Side-chain replacements in a minibinder against an Exiguobacterium helix-turn-helix protein

The target is a sigma factor-like helix-turn-helix DNA-binding protein from an unclassified Exiguobacterium, or possibly one domain of it. Its site is largely helical, with nonpolar side chains and exposed backbone bordered by charged residues.

Target sequence: MSRLSTLITLDTQKAVKRLLNEIPKLRQMAGDGDIDATTLMLDINRVLVNAKLTERQRQVIDLRYVGGLTLADVGAALDVAPQVAHINEGRALNALVREFKRMTEDGDHSFVAHGKDVDA

Starting binder, 65 residues: MSEEERLETLLKHFRKVLKKKSKEEAKKPAKRFLQNLEGMAETEEDEELREFLEDVAKQLKKYIE

Predicted starting complex, target first:
């Protein structure tokens, strides 16, 4: 089983953070034709839309995980203290965890299915 | 807010941070952001959004240089 199977259990902030940090690798795998990576990226994008993040929460996620910035730099970008950026990250991560859990419970996803046959 | 507007806002904030950094300090985060933008463009099926992502990536390259 791959690390993707381990990351599929997305019920904590730590797990979601790990997934968000793997996005550049997932994009490269998807560009190389990896169907599981493509499917997972589609689900991640859906969660980012469906989680109903506030504008500030989405900006923090974007700066942290798309922009690759530290929380101090995120604070500087948004003219807030690093502590405020940290709080907003936590709230955003909680919203993402909640939406991943909802999708799992409702069967509204393809990535939570175990990656039991990624060779297909 | 559209994905395009979100990305414009992200770029605006990123530039603000880059102004506060030396060129050497800015390279790693700028390269990571550029890689993400290029990856997003490579897999984006919406032509309009793909072209926007490519344009933002092009602007970021110019800003870094």
């Amino acid at each position: 089983m791959s690390r993707l199977s381990t990351l599929i259990t997305l019920d904590t902030q730590k797990a979601v953070k790990r997934l968000l940090n793997e996005i550049p690798k997932l994009r490269q795998m998807a560009g190389d034709g990896d169907i599981d990576a493509t499917t997972l990226m589609l689900d991640i994008n859906r969660v980012l839309v469906n989680a109903k993040l506030t504008e500030r929460q989405r900006q923090v996620i974007d700066l942290r995980y798309v922009g690759g910035l530290t929380l101090a730099d995120v604070g500087a970008a948004l003219d807030v203290a690093p502590q405020v950026a940290h709080i907003n990250e936590g709230r955003a991560l909680n919203a993402l965890v909640r939406e991943f859990k909802r999708m799992t419970e409702d069967g509204d996803h393809s990535f939570v299915a175990h990656g039991k046959d990624v060779d297909a | 807010m559209s994905e395009e507007e979100r990305l414009e806002t992200l770029l605006k904030h990123f530039r603000k941070v880059l102004k506060k950094k030396s060129k050497e300090e800015a390279k790693k985060p700028a390269k990571r952001f550029l890689q993400n933008l290029e990856g997003m463009a490579e897999t984006e099926e919406d032509e309009e959004l793909r072209e926007f992502l490519e344009d933002v990536a092009k602007q970021l390259k110019k800003y870094i240089e």

The binder's first helix lies along target Leu63, Val66, Leu69 and Ala77, while its second runs from Gly68 toward Arg27. All structures and outcomes here come from computed models of the complex, not from measurement. Each variant is built on the best design so far, the incumbent, and compared with it. Replacements always refer to the binder.

The first variant is Arg6Lys + Lys16His. Arg6 rests against target Arg58 and Asp62, while Lys16 hydrogen-bonds to the backbone of target Ala77 and forms a salt bridge with Asp79. The variant is a much poorer predicted binder, with no reliable placement on the target. Histidine, shorter and mostly neutral, may be unable to maintain that bridge, although either change could be responsible.

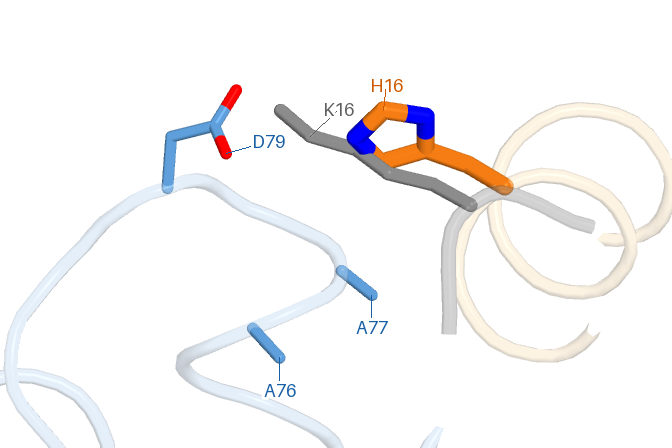
Lys16His near target Ala76, Ala77 and Asp79, with the old side chain gray, the new one orange and target residues blue. Each close-up shows one of several predicted models, with close polar atoms joined by dashes; the text counts only contacts that most of the models share.

Leu10Trp + Thr43Arg alters a leucine packed against target Asp62, Leu63 and Val66, and a threonine that grazes Arg27, Ala30 and Gly31. This is a far poorer predicted binder, and its position is uncertain. Tryptophan may be too bulky, or the new arginine may be repelled by target Arg27.

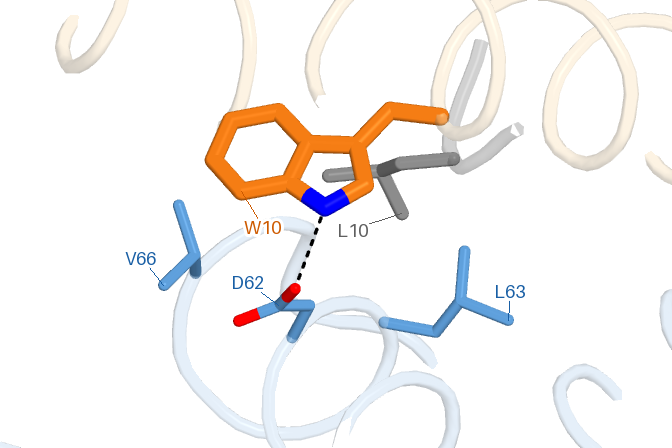
Leu10Trp beside target Asp62, Leu63 and Val66.

In Val17Ile + Asn36Ala, the original valine touches target Leu69, Asp73 and Ala77, and the asparagine hydrogen-bonds to the backbone of Val66. The result is a poorer predicted binder. Isoleucine adds contact with target Ala76, but alanine touches Val66 without the hydrogen bond, a loss that plausibly outweighs the extra packing.

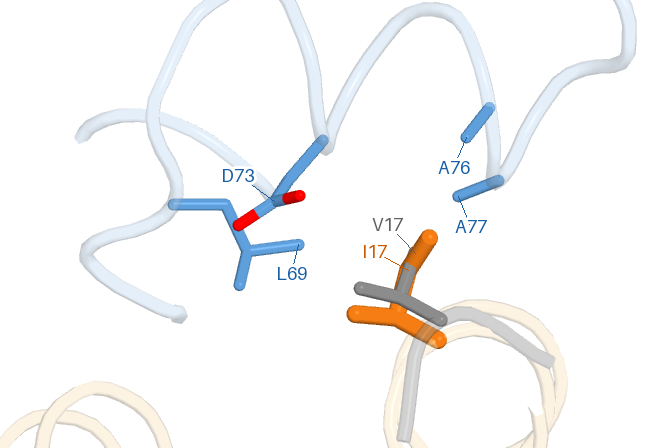
Val17Ile among target Leu69, Asp73, Ala76 and Ala77.

Arg6Phe + Arg32Ile + Phe33Tyr removes the arginine beside target Asp62, another on Gly68, and a phenylalanine covering Val66 and Gly67. It is a much poorer predicted binder, for which no dependable complex emerges. Losing two positive charges, or burying a tyrosine hydroxyl, could account for this.

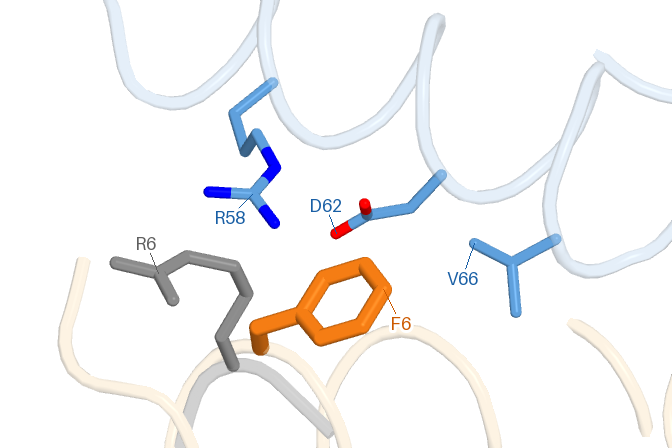
Arg6Phe, laid onto the earlier design's pose, with target Arg58, Asp62 and Val66.

Lys20Gln + Glu42Arg changes a lysine hydrogen-bonded to the backbone of target Ala76 and a glutamate that just reaches Gly31. This variant is a better predicted binder and becomes the incumbent. Gln20 only brushes target Ala76, but Arg42 hydrogen-bonds to the Gly31 backbone and forms a salt bridge with Asp32. Binder Gln35 also meets target Pro24. Reversing the charge near an aspartate is the likeliest benefit.

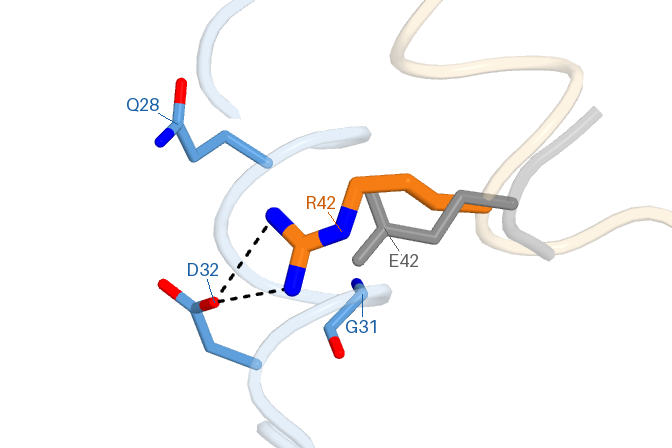
Glu42Arg with target Gln28, Gly31 and Asp32.

Next comes Arg6Gln + Pro29Gln + Arg32Leu. In the incumbent, Arg6 forms a salt bridge with target Asp62, Pro29 touches Leu69, and Arg32 lies on Gly68. The combination is a far poorer predicted binder and has no credible pose. Again both arginines are gone, suggesting that their charge matters without showing which matters more.

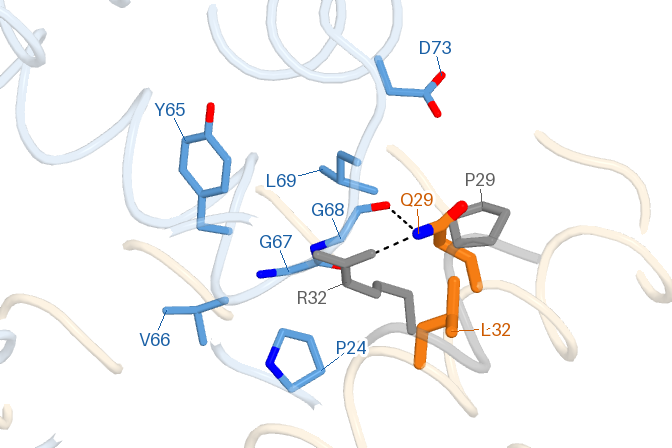
Pro29Gln and Arg32Leu near target Pro24, Val66, Gly68 and Leu69.

Val17Ala + Pro29Ile + Met40Val involves the valine on target Leu69, Asp73 and Ala77, the proline on Leu69, and a methionine against Arg27. It too is a much poorer predicted binder that cannot be placed with confidence. Shortening two side chains may strip away packing, and the two new beta-branched residues are less suited to a helix than alanine or methionine.

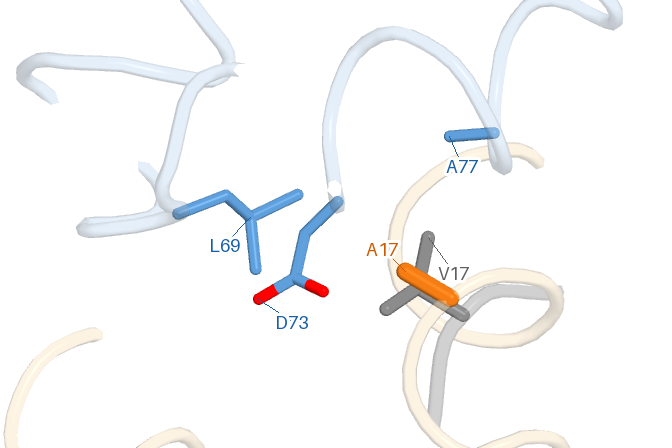
Val17Ala facing target Leu69, Asp73 and Ala77.

Lys16Asp + Met40Trp exchanges the partner of target Ala77 and Asp79 together with the methionine on Arg27. A much poorer predicted binder results. Trp40 still touches target Arg27, whereas Asp16 has no lasting contact. The lost bonds and a negative charge near target Asp79 offer the simplest explanation.

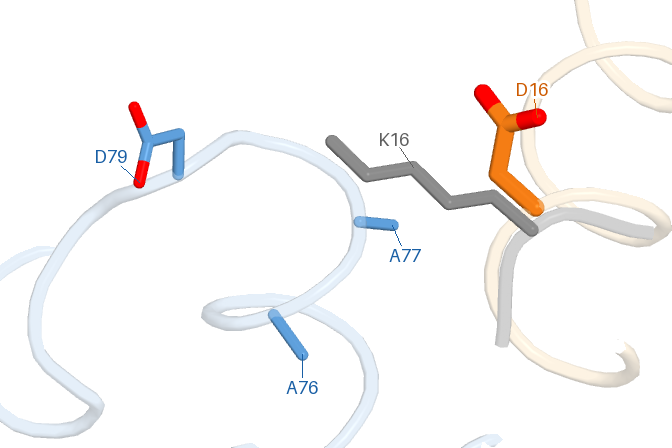
Lys16Asp near target Ala76, Ala77 and Asp79.

Arg6Met + Leu10Met + Lys16Met replaces the residues bridging to target Asp62 and Asp79, along with the leucine on Leu63 and Val66. The variant is a far poorer predicted binder, lacking a trustworthy pose. Methionine retains much of the length of the basic side chains but cannot form salt bridges, which probably matters at these acidic positions.

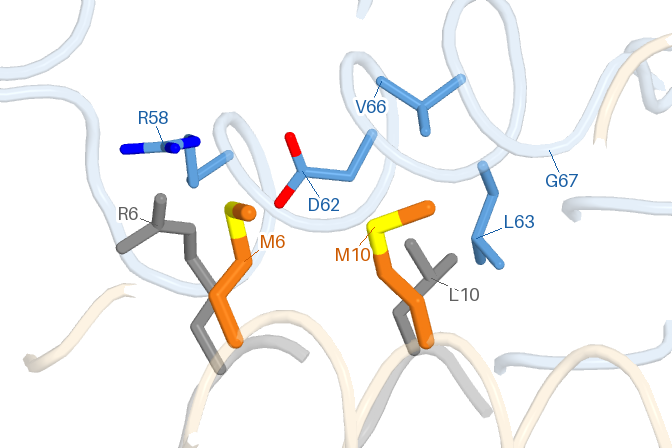
Leu10Met and Arg6Met with target Arg58, Asp62, Leu63 and Val66.

Leu10Phe + His13Leu revisits that leucine and changes a histidine that touches target Leu63, Ala77 and Leu78 and hydrogen-bonds to the Ala77 backbone. The pair is a better predicted binder and is carried forward. Phe10 keeps the leucine's contacts and adds target Gly67, while Leu13 preserves the packing without the hydrogen bond. Together they seem to cover this nonpolar patch more fully, with a ring smaller than tryptophan's.

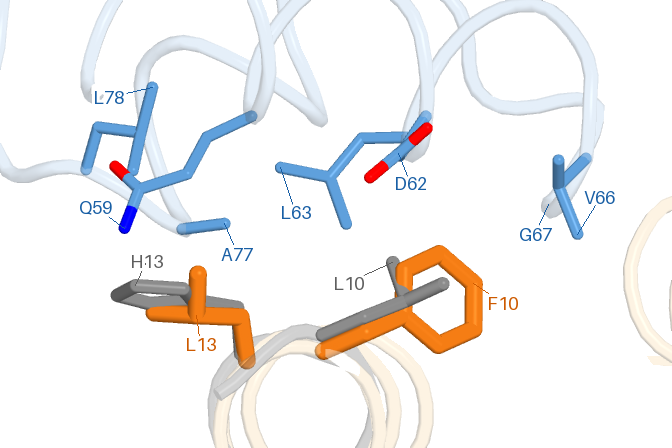
His13Leu and Leu10Phe against target Leu63, Val66, Gly67, Ala77 and Leu78.

The following variant is Arg32Lys + Phe33Leu + Thr43Val. By now Arg32 hydrogen-bonds to target Leu20, Asn21 and Tyr65 and touches Pro24 and Gly68; Phe33 rests on Val66, and Thr43 on Ala30. This is a better predicted binder and the new incumbent. Lys32 keeps only target Gly68, Leu33 stays on Val66, and Val43 touches both Arg27 and Ala30, while binder Asn36 leaves target Pro24. Nonpolar packing by valine may help, but the contacts do not readily explain a gain despite so many lost hydrogen bonds.

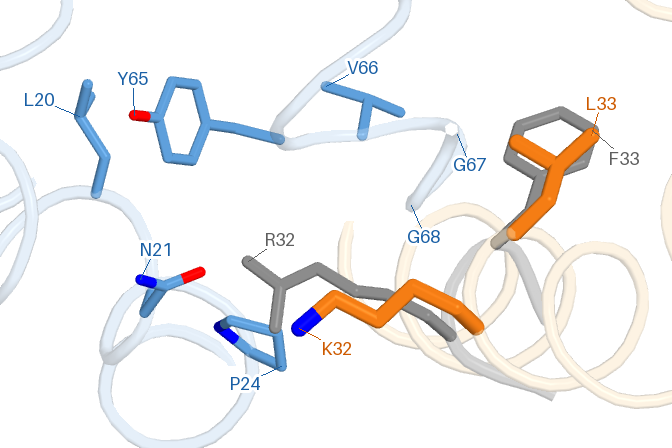
Arg32Lys and Phe33Leu near target Leu20, Asn21, Tyr65, Val66 and Gly68.

Pro29Met + Lys31Arg alters the proline on target Leu69 and a lysine without a regular partner. It is a better predicted binder, so both replacements are retained. Met29 scarcely reaches target Leu69 and Arg31 makes no stable contact; binder Gln35 loses target Pro24, and binder Asn36 loses a hydrogen bond to target Arg27. The contacts leave the improvement unexplained.

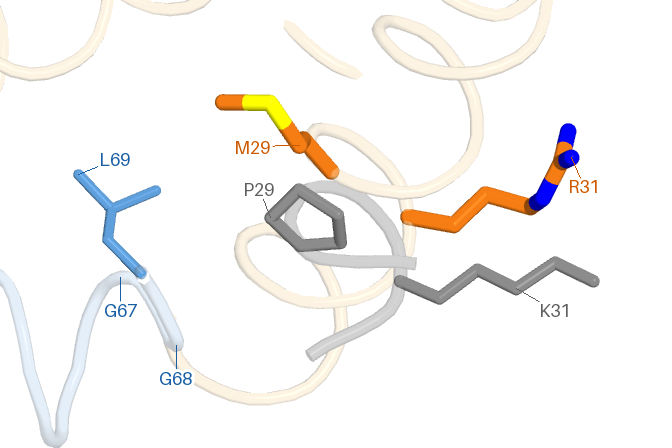
Pro29Met and Lys31Arg with target Gly67, Gly68 and Leu69.

Lys21Asn + Asn36Leu changes a loop lysine paired with target Asp73 and the asparagine bonded to the Val66 backbone. The outcome is a much poorer predicted binder. The new asparagine hardly touches target Asp73, Leu36 lies against Pro24, and binder Leu33 loses target Val66. Two polar anchors disappear, and the new packing apparently cannot compensate.

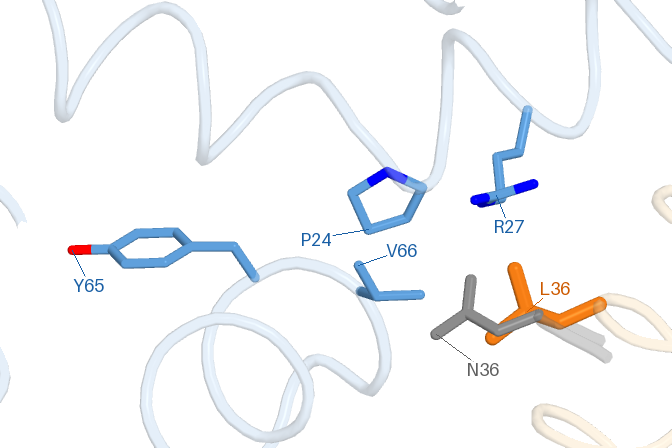
Asn36Leu among target Pro24, Arg27, Tyr65 and Val66.

In Leu13Asn + Met40Tyr, the outgoing leucine spans target Gln59, Leu63, Ala77 and Leu78, and the methionine lies on Arg27. This variant is a poorer predicted binder. Tyr40 keeps its partner, but Asn13 retains only target Leu63. Although binder Thr9 and Asn36 pick up target Gln59 and Pro24 respectively, a polar amide probably suits the leucine-lined patch badly.

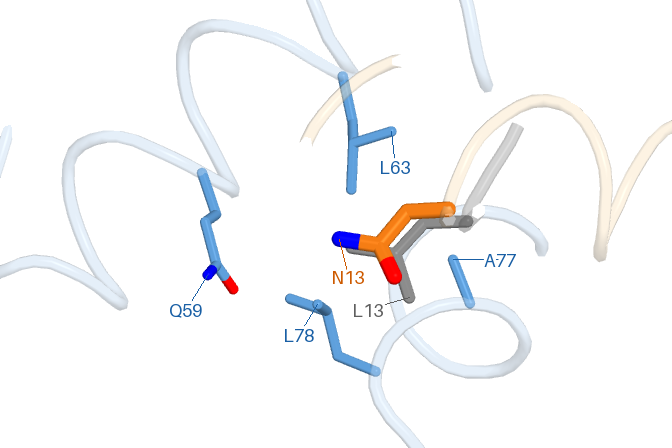
Leu13Asn with target Gln59, Leu63, Ala77 and Leu78.

Glu8Gln + Gly39Pro affects a glutamate with no consistent contact and a glycine skimming target Arg27. The variant is a comparable predicted binder, and the incumbent stands. Gln8 remains unengaged, while Pro39 meets target Arg27 and Gln28. Binder Met29, Asn36 and Met40 gain target Leu69, Pro24 and Val66 respectively. Proline may strain the helix enough to offset these additions.

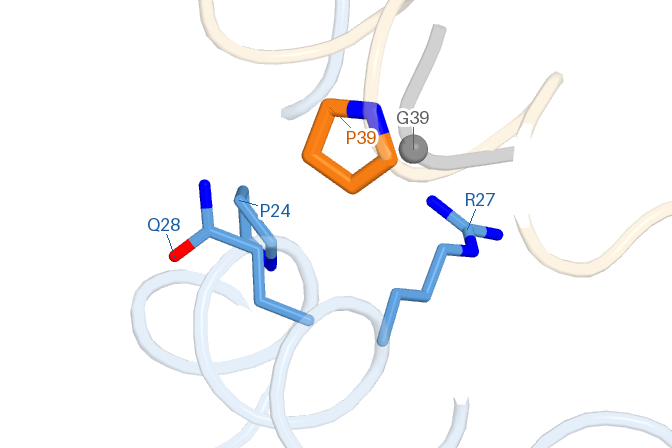
Gly39Pro beside target Pro24, Arg27 and Gln28.

Glu48Asp + Gln59Glu changes two residues of the binder's third helix, neither in steady contact with the target. It is neither a better nor a poorer predicted binder to any clear degree, and is not adopted. The new side chains also stay out of the interface, which presumably explains the tolerance.

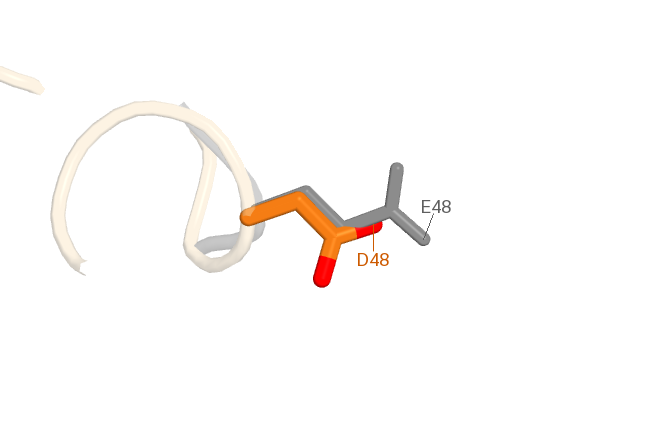
Glu48Asp, with no target residue close enough to be drawn.

The best design is therefore the one completed by Pro29Met + Lys31Arg, which also carries Leu10Phe + His13Leu + Lys20Gln + Arg32Lys + Phe33Leu + Glu42Arg + Thr43Val. It is a far better predicted binder than the start, with a confidently modelled interface.

Final sequence: MSEEERLETFLKLFRKVLKQKSKEEAKKMARKLLQNLEGMARVEEDEELREFLEDVAKQLKKYIE

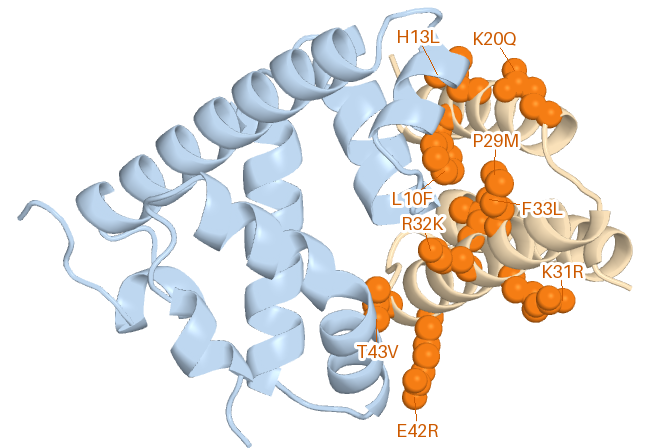
The final complex, with the target pale blue, the binder pale orange and side chains that differ from the start as orange spheres.

Because no replacement was tested alone, assignments to single positions remain inferences. The predictions favor a nonpolar centre, with binder Phe10, Leu13, Phe14, Val17 and Leu33 covering the target surface from Leu63 to Leu78, and Met40 and Val43 packing at target Arg27. Around it they favor basic binder side chains: Arg6 for target Asp62, Lys16 for Asp79, Lys21 for Asp73 and Arg42 for Asp32. They also favor keeping binder position 32 basic and binder Asn36 bonded to the backbone of target Val66. They argue against neutralizing or reversing those charges, placing an amide at binder position 13, removing the hydrogen-bonding group at 36 and, more tentatively, putting very bulky side chains at 10, 40 or 43.